The starting design, a 72-residue minibinder, lay with its first helix across a helical surface of the target, a DUF559 domain-containing protein from Bacteroidota. All structures and changes in binding described here came from computational prediction, and none was measured experimentally.

Target sequence: MNIKRKIIPYNPNMKLLARKLRNNSTLSEILLWQELKGKQMMGYDFHRQKPLDNYIVDFFCNELMLVIEIDGDSHQHDEIYDNDIIRQSKLESLGVRFLRFDDLDVKKNIVNVLRTIENWIDEFEEEHTPNPSQEGNPSPSTTSIT

Starting design: QFFLRNYTRDQLRDILDAAKVEYEEVKKGGTKSEKTLKRIKSLLKSMEKALNSGDSVEKAQKELAKVIELIV

This is the structural model for those sequences.
Amino acid sequence: MNIKRKIIPYNPNMKLLARKLRNNSTLSEILLWQELKGKQMMGYDFHRQKPLDNYIVDFFCNELMLVIEIDGDSHQHDEIYDNDIIRQSKLESLGVRFLRFDDLDVKKNIVNVLRTIENWIDEFEEEHTPNPSQEGNPSPSTTSIT
Amino acid sequence: QFFLRNYTRDQLRDILDAAKVEYEEVKKGGTKSEKTLKRIKSLLKSMEKALNSGDSVEKAQKELAKVIELIV
């Protein structure tokens, strides 16, 4: 697999907030984290409560440019709906893609949540299959331009 | 149908800590009866004792499933 790493910069002020959020993780976040940590999800390195730009995301894998979020684990999601659209659009403009799961699905049906993530990754890996023409040795080539 | 993964002792400790926090949020929110809240609290306490005892995690695993059923 030929995956390039991109580093999304972040506002340093978000680092302190991210630490506080990691210390106050919800039950569903902790349940999902038990399955993502330690590269358990197909060998990919997920981080939780990761600062990206001016925002903090629930889970992020840099190799995949994938944010995973659990919706409804806060008690204020109606008030933040417009900000959530702006936030997701901004992060998507930086090359991030999103998977979102309901809080109840994580608590009650974690196996299906994990299968959805695995299927997403399978699709990602198919999109990023290296071309067969990438070889370690240069080959002589002649190109005619007409 | 409700499915819960099998967890190690260390994973169950992390989950227990988060479940205690959610119990306090649910208690504060007033959406559960006092009977249900007492049952959740008793299960959390029993989970903690089981995890601290060095015995099999199977009891704590079963109690977690019931906590999630009641707290949701």

Along the binder's first helix, Gln11, Ile15, Ala18 and Glu22 covered a stretch of the target formed by Leu27, Ile30, Leu31 and Gln34, and Glu22 paired with target Lys107. In the preceding loop, Arg5 formed a salt bridge with target Glu35 and Tyr7 rested on target Gln34. Ile68, in the third helix, touched target Leu31 and Lys107, while the terminal Val72 met target Leu104, Lys107 and Lys108.

Our calculations indicated that Q11E, E22D and E25R together strongly favored complex formation. In the first helix, Glu11 stayed on target Gln34 and added a salt bridge to Lys37. The shorter Asp22 kept the pairing with target Lys107 and hydrogen-bonded to the Leu27 backbone, despite lying near the like-charged Asp103. Arg25 reached target Asp73, whereas Glu25 had lacked a steady partner, and Arg5 gained a hydrogen bond to the target's Gln34 backbone. Better charge matching probably contributed, although no substitution was tested alone. This mutant became the working design.

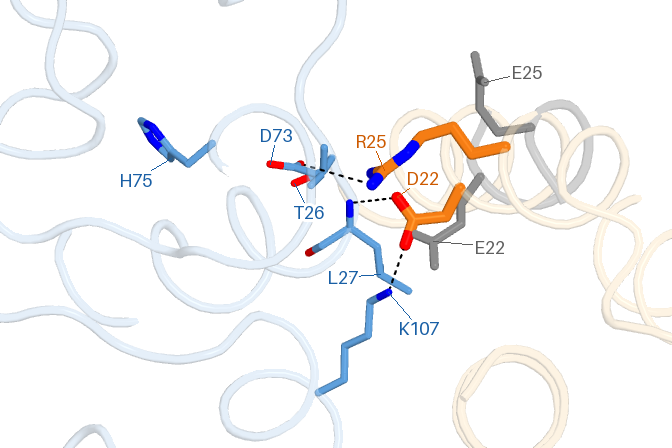
E22D and E25R near target Leu27, Asp73 and Lys107, with old side chains in gray, new ones in orange and target residues in blue. Throughout, dashed lines are the polar contacts of just the one model drawn; the description keeps to bonds found in a majority of the models.

The A18M/I68N mutant's predicted engagement with the target faded sharply. Ala18 had sat against target Leu27 and Ile30, but the longer methionine met Thr26 and Ile30 instead. Asn68 remained on target Lys107 and hydrogen-bonded to its backbone, yet Asp22 lost its salt bridge to that lysine and Val72 left target Lys108. The new bond apparently could not offset these losses, and the working design was kept.

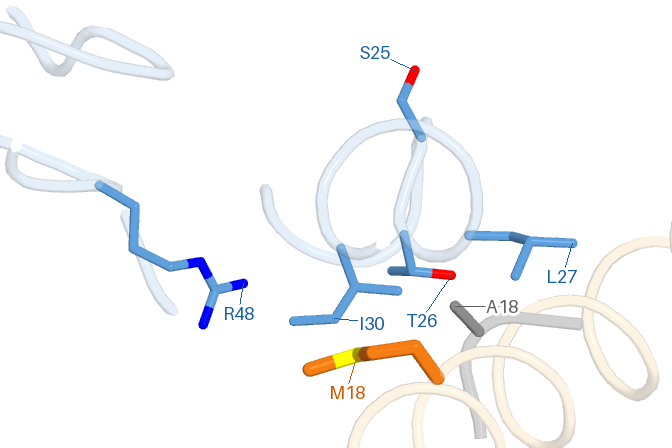
A18M beside target Thr26, Leu27 and Ile30.

Combining Y7N, E11L and D22I greatly weakened predicted binding, and the mutant could not be placed reliably on the target. It gave up the aromatic ring that had covered target Gln34 and both carboxylates that had paired with target Lys37 and Lys107. Leucine and isoleucine cannot form salt bridges, which offered a plausible explanation.

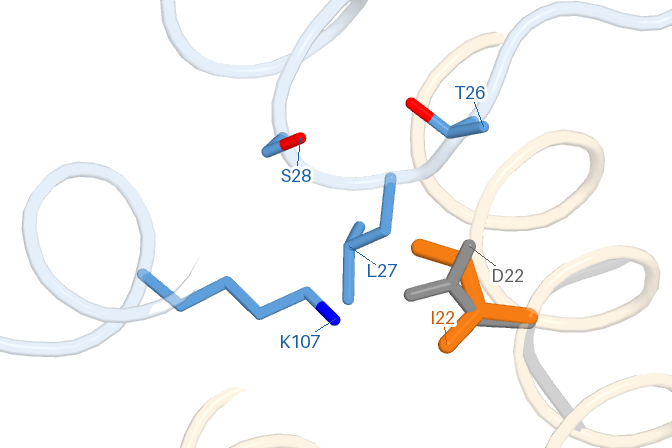
D22I, overlaid on the earlier pose, near target Leu27 and Lys107.

Y7Q with A18M was calculated to disfavor complex formation strongly, leaving the binding geometry uncertain. Both of those acidic residues were still present, so they were evidently not sufficient. Removing the tyrosine ring from target Gln34, crowding target Leu27 and Ile30 with methionine, or both could have been responsible.

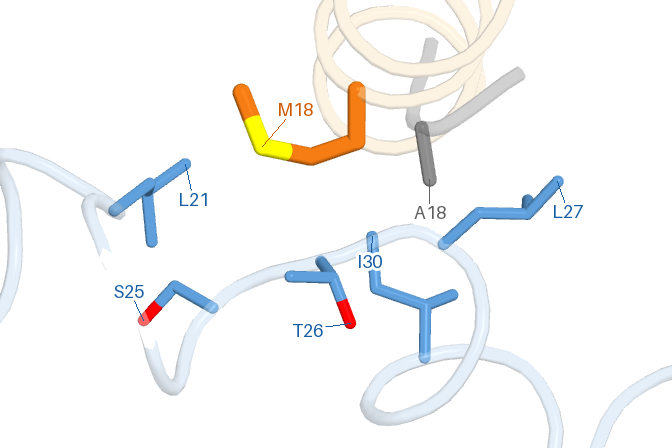
A18M with target Ser25, Thr26, Leu27 and Ile30.

With L4F, R5Q and A19Y, modelled engagement fell steeply and no dependable pose emerged. In the working design, Leu4 lay on target Val111 and Leu114, Arg5 held target Glu35 and the Gln34 backbone, and Ala19 touched target Leu27. Glutamine lacked the charge for the salt bridge, while the two aromatic rings may have needed more room than was available.

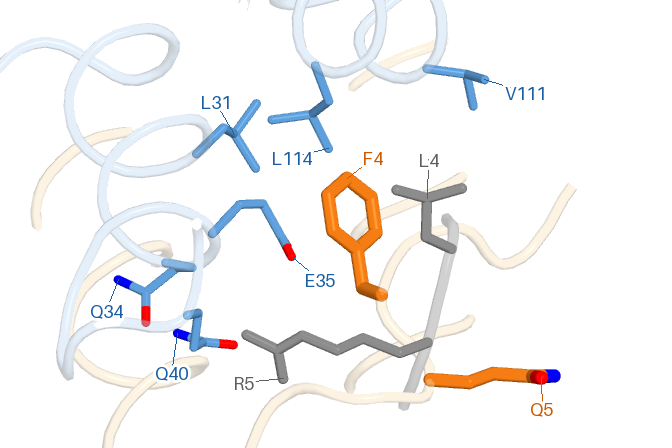
R5Q and L4F, superimposed on the earlier pose, near target Gln34, Glu35, Val111 and Leu114.

Y7S and A18L were predicted to weaken binding considerably. Ser7 hydrogen-bonded to target Gln34 in place of the ring's packing, and Leu18 added target Ser25 to the alanine's contacts. The binder's N-terminal loop shifted its contacts, with Phe3 reaching target Ile110 and Asn6 reaching Gln40. However, Leu4 left target Val111, Arg5 lost its backbone hydrogen bond, and Glu11 no longer packed against target Lys37. The new contacts seemed a poor exchange for the old.

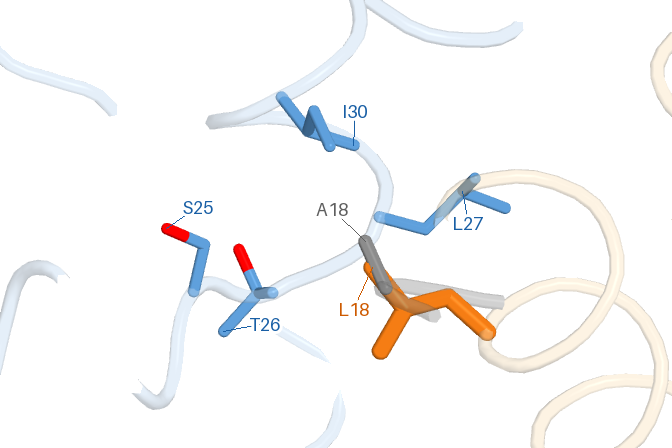
A18L among target Ser25, Thr26, Leu27 and Ile30.

The calculations indicated that E11N plus I15H strongly disfavored association. Asn11 kept target Gln34 but had no charge to offer Lys37. His15 touched target Ile30 and Gln34 but not Leu31, suggesting that a polar ring suited this hydrophobic patch less well than isoleucine. Binder Phe3 and Ile68 picked up contacts with that leucine, while Leu4 again left target Val111 and Arg5 lost its backbone bond.

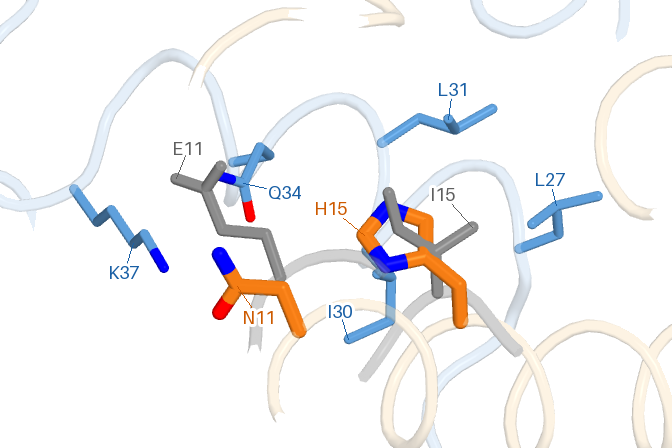
I15H and E11N facing target Ile30, Leu31, Gln34 and Lys37.

For the Y7E/E11Y/I15M mutant, predicted engagement dropped markedly. Glu7 found no stable partner, and Tyr11 lay on target Gln34 without the salt bridge to Lys37. Met15 preserved hydrophobic packing but traded target Gln34 for Leu27. The same Leu4 and Arg5 contacts disappeared, hinting that the loop's placement depended on the nearby residues around target Gln34.

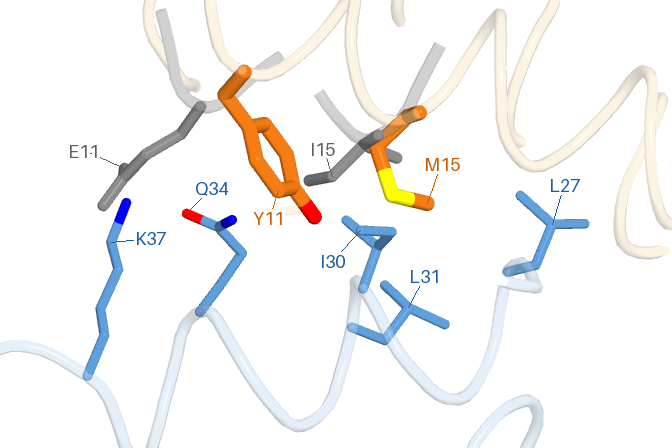
I15M and E11Y against target Leu27, Ile30, Leu31, Gln34 and Lys37.

E11D, I15E and A18L together lowered computed binding severely, and no trustworthy complex was obtained. Asp11 retained the negative charge with a shorter reach toward target Lys37, and Leu18 added bulk by target Leu27 and Ile30. Glu15 put a charge where isoleucine had met target Ile30 and Leu31, which was probably costly, although its effect could not be separated.

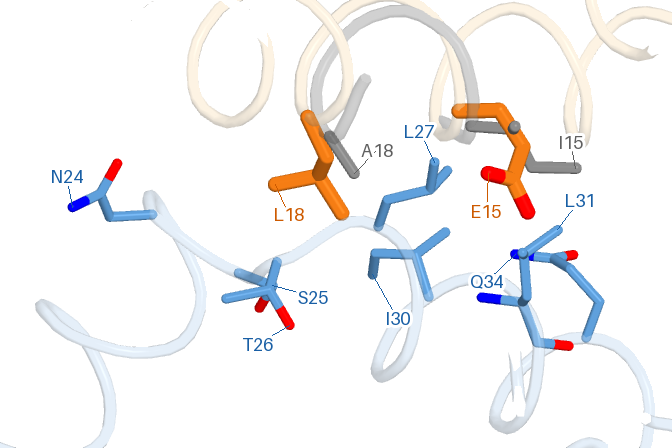
I15E and A18L, laid onto the earlier pose, near target Leu27, Ile30 and Leu31.

According to the calculations, E11Q with A19F heavily disfavored the complex, whose arrangement remained unresolved. Glutamine preserved the size of Glu11 but removed the charge that had paired with target Lys37. Phenylalanine introduced a large ring where Ala19 had fitted against target Leu27. Either change could have accounted for the result.

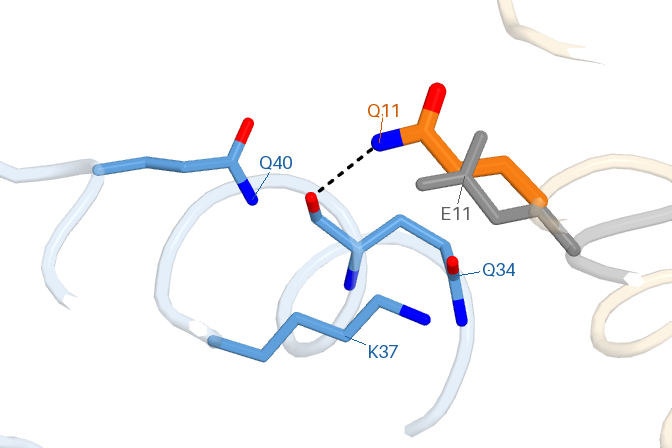
E11Q near target Gln34, Lys37 and Gln40.

The A19M/D22I mutant's engagement was expected to diminish greatly, and its position on the target was uncertain. Both sites had touched target Leu27, so hydrophobic replacements might have seemed suitable. Isoleucine, however, could not reproduce the side-chain bonding of Asp22, including the pairing with target Lys107, and methionine may have crowded the leucine.

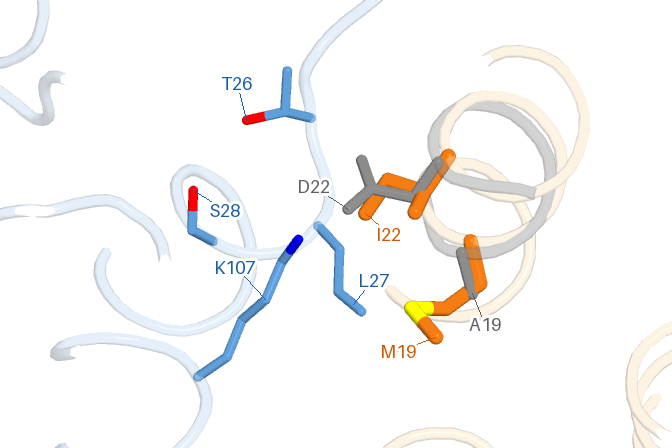
D22I and A19M, placed on the earlier pose, near target Leu27 and Lys107.

The combination of E11T, D22Y and V72Y substantially weakened modelled binding and yielded no credible pose. The acidic partners of target Lys37 and Lys107 were both removed. In addition, a bulky tyrosine replaced the compact valine that had nestled among target Leu104, Lys107 and Lys108. Lost charge pairing was a likely contributor, leaving the tolerance of position 72 unknown.

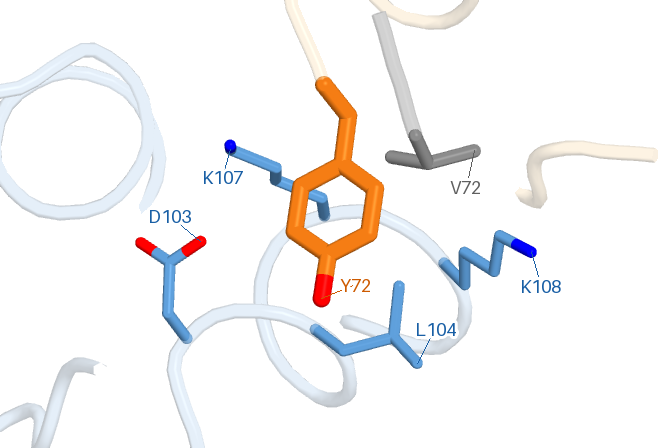
V72Y beside target Asp103, Leu104, Lys107 and Lys108.

Our calculations indicated that R5L, I15F and I68Y strongly opposed complex formation, with no well-defined binding mode. Leu5 could not pair with target Glu35. Aromatic rings replaced the isoleucines that had rested on target Ile30, Leu31 and Gln34 and on Lys107, and may have fitted poorly despite their hydrophobicity. The Q11E/E22D/E25R mutant remained the working design.

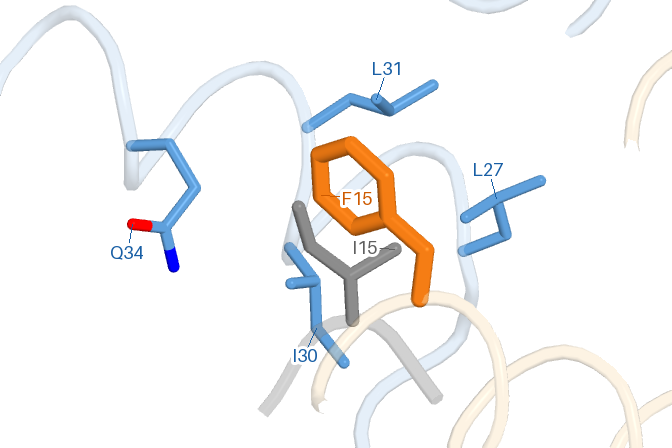
I15F against target Leu27, Ile30, Leu31 and Gln34.

With F2M and V21R, predicted engagement intensified. Val21, in the first helix, had only grazed target Asn24 and Ser25, whereas arginine packed against Asn24 and hydrogen-bonded to the Ser25 backbone. A long hydrogen-bond donor appeared well suited to this polar edge. In the loop, Met2 brushed target Lys107 and Ile110, where Phe2 had made no lasting contact. The contacts pointed to Arg21 as the likelier contributor, but both substitutions were carried into the new working design.

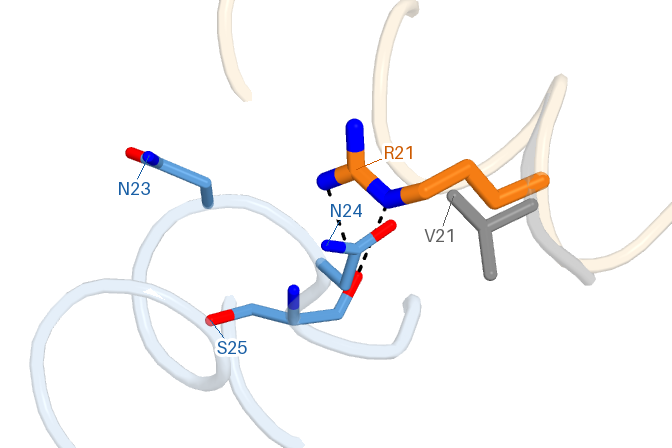
V21R alongside target Asn23, Asn24 and Ser25.

L4F and R21E weakened predicted binding. Phe4 kept the leucine's contacts with target Val111 and Leu114. Glu21, whose carboxylate cannot donate a hydrogen bond, lost steady contact with the target, and neighboring Asp22 lost its bond to the target's Leu27 backbone. This suggested that Arg21 helped seat that part of the helix, although a cost from Phe4 was not excluded.

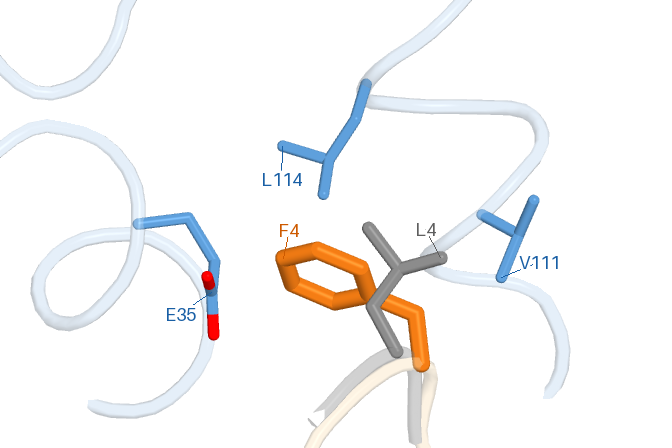
L4F near target Glu35, Val111 and Leu114.

R21Q together with D22S was computed to disfavor complex formation strongly. The shorter, neutral Gln21 only skimmed target Asn24 and Ser25. Ser22 still touched target Leu27 but made neither the backbone hydrogen bond nor the salt bridge to Lys107, and Ala19 lost contact with that leucine. Polarity alone therefore seemed inadequate at this pair of positions.

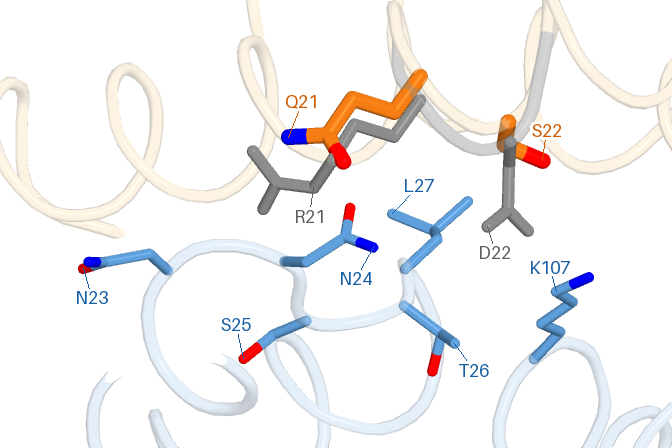
D22S and R21Q near target Asn24, Ser25, Leu27 and Lys107.

The L4K/R21E/D22Y mutant's modelled engagement declined sharply. Lys4 exchanged hydrophobic packing on target Val111 and Leu114 for a salt bridge with Glu118. Glu21 made only a glancing contact with target Ser25, and Tyr22 lay against target Leu27 and Lys107 without the aspartate's polar bonds. The new ion pair apparently did not compensate, and none of these substitutions was kept.

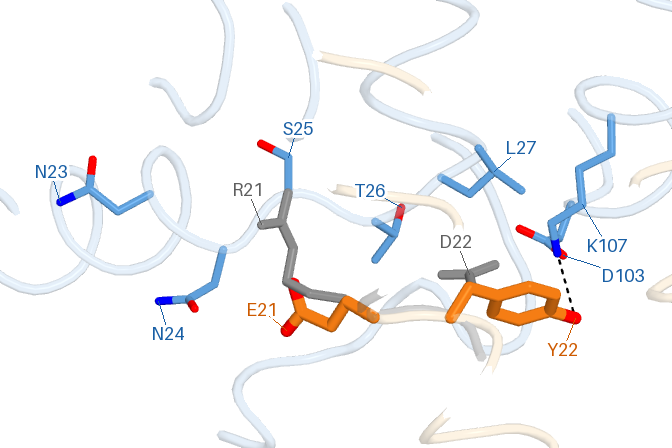
D22Y and R21E by target Asn24, Ser25, Leu27 and Lys107.

The best design overall carried F2M, Q11E, V21R, E22D and E25R. It was predicted to bind far better than the starting design, with a confidently modelled interface.

Final design: QMFLRNYTRDELRDILDAAKRDYERVKKGGTKSEKTLKRIKSLLKSMEKALNSGDSVEKAQKELAKVIELIV

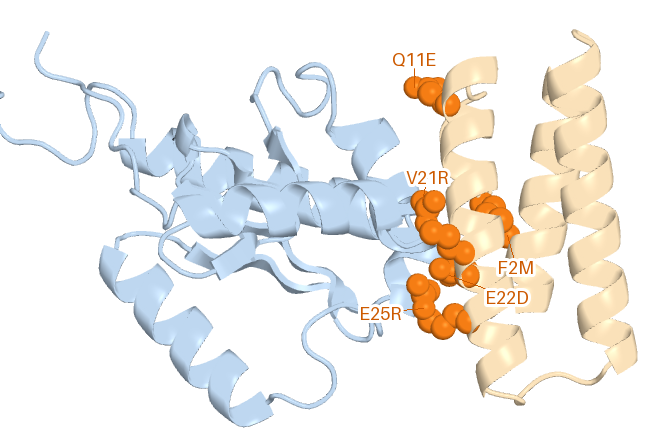
The final complex, with the target in pale blue, the binder in pale orange and the side chains that differ from the start as orange spheres.

The predictions favored a compact hydrophobic center on target Leu27, Ile30 and Leu31, supplied by Ile15 and the small Ala18 and Ala19. Around it, they favored matched polar partners: glutamate at position 11 for target Lys37, aspartate at 22 for Lys107 and the Leu27 backbone, and arginine at 21 for Asn24 and the Ser25 backbone. In the binder's loop, Leu4 covered target Val111 and Leu114, while Arg5 and Tyr7 engaged Gln34 and Glu35. Ile68 and Val72 supplied aliphatic packing around target Lys107. Met2 and Arg25 were not among the final interface contacts, so their value was less clear.

Because substitutions were always combined, these preferences remained inferences. On that basis, the predictions favored avoiding bulk at positions 18 and 19, polar or aromatic side chains at 15, removal of the ring at 7, and loss of the matching charges at 5, 11, 21 and 22.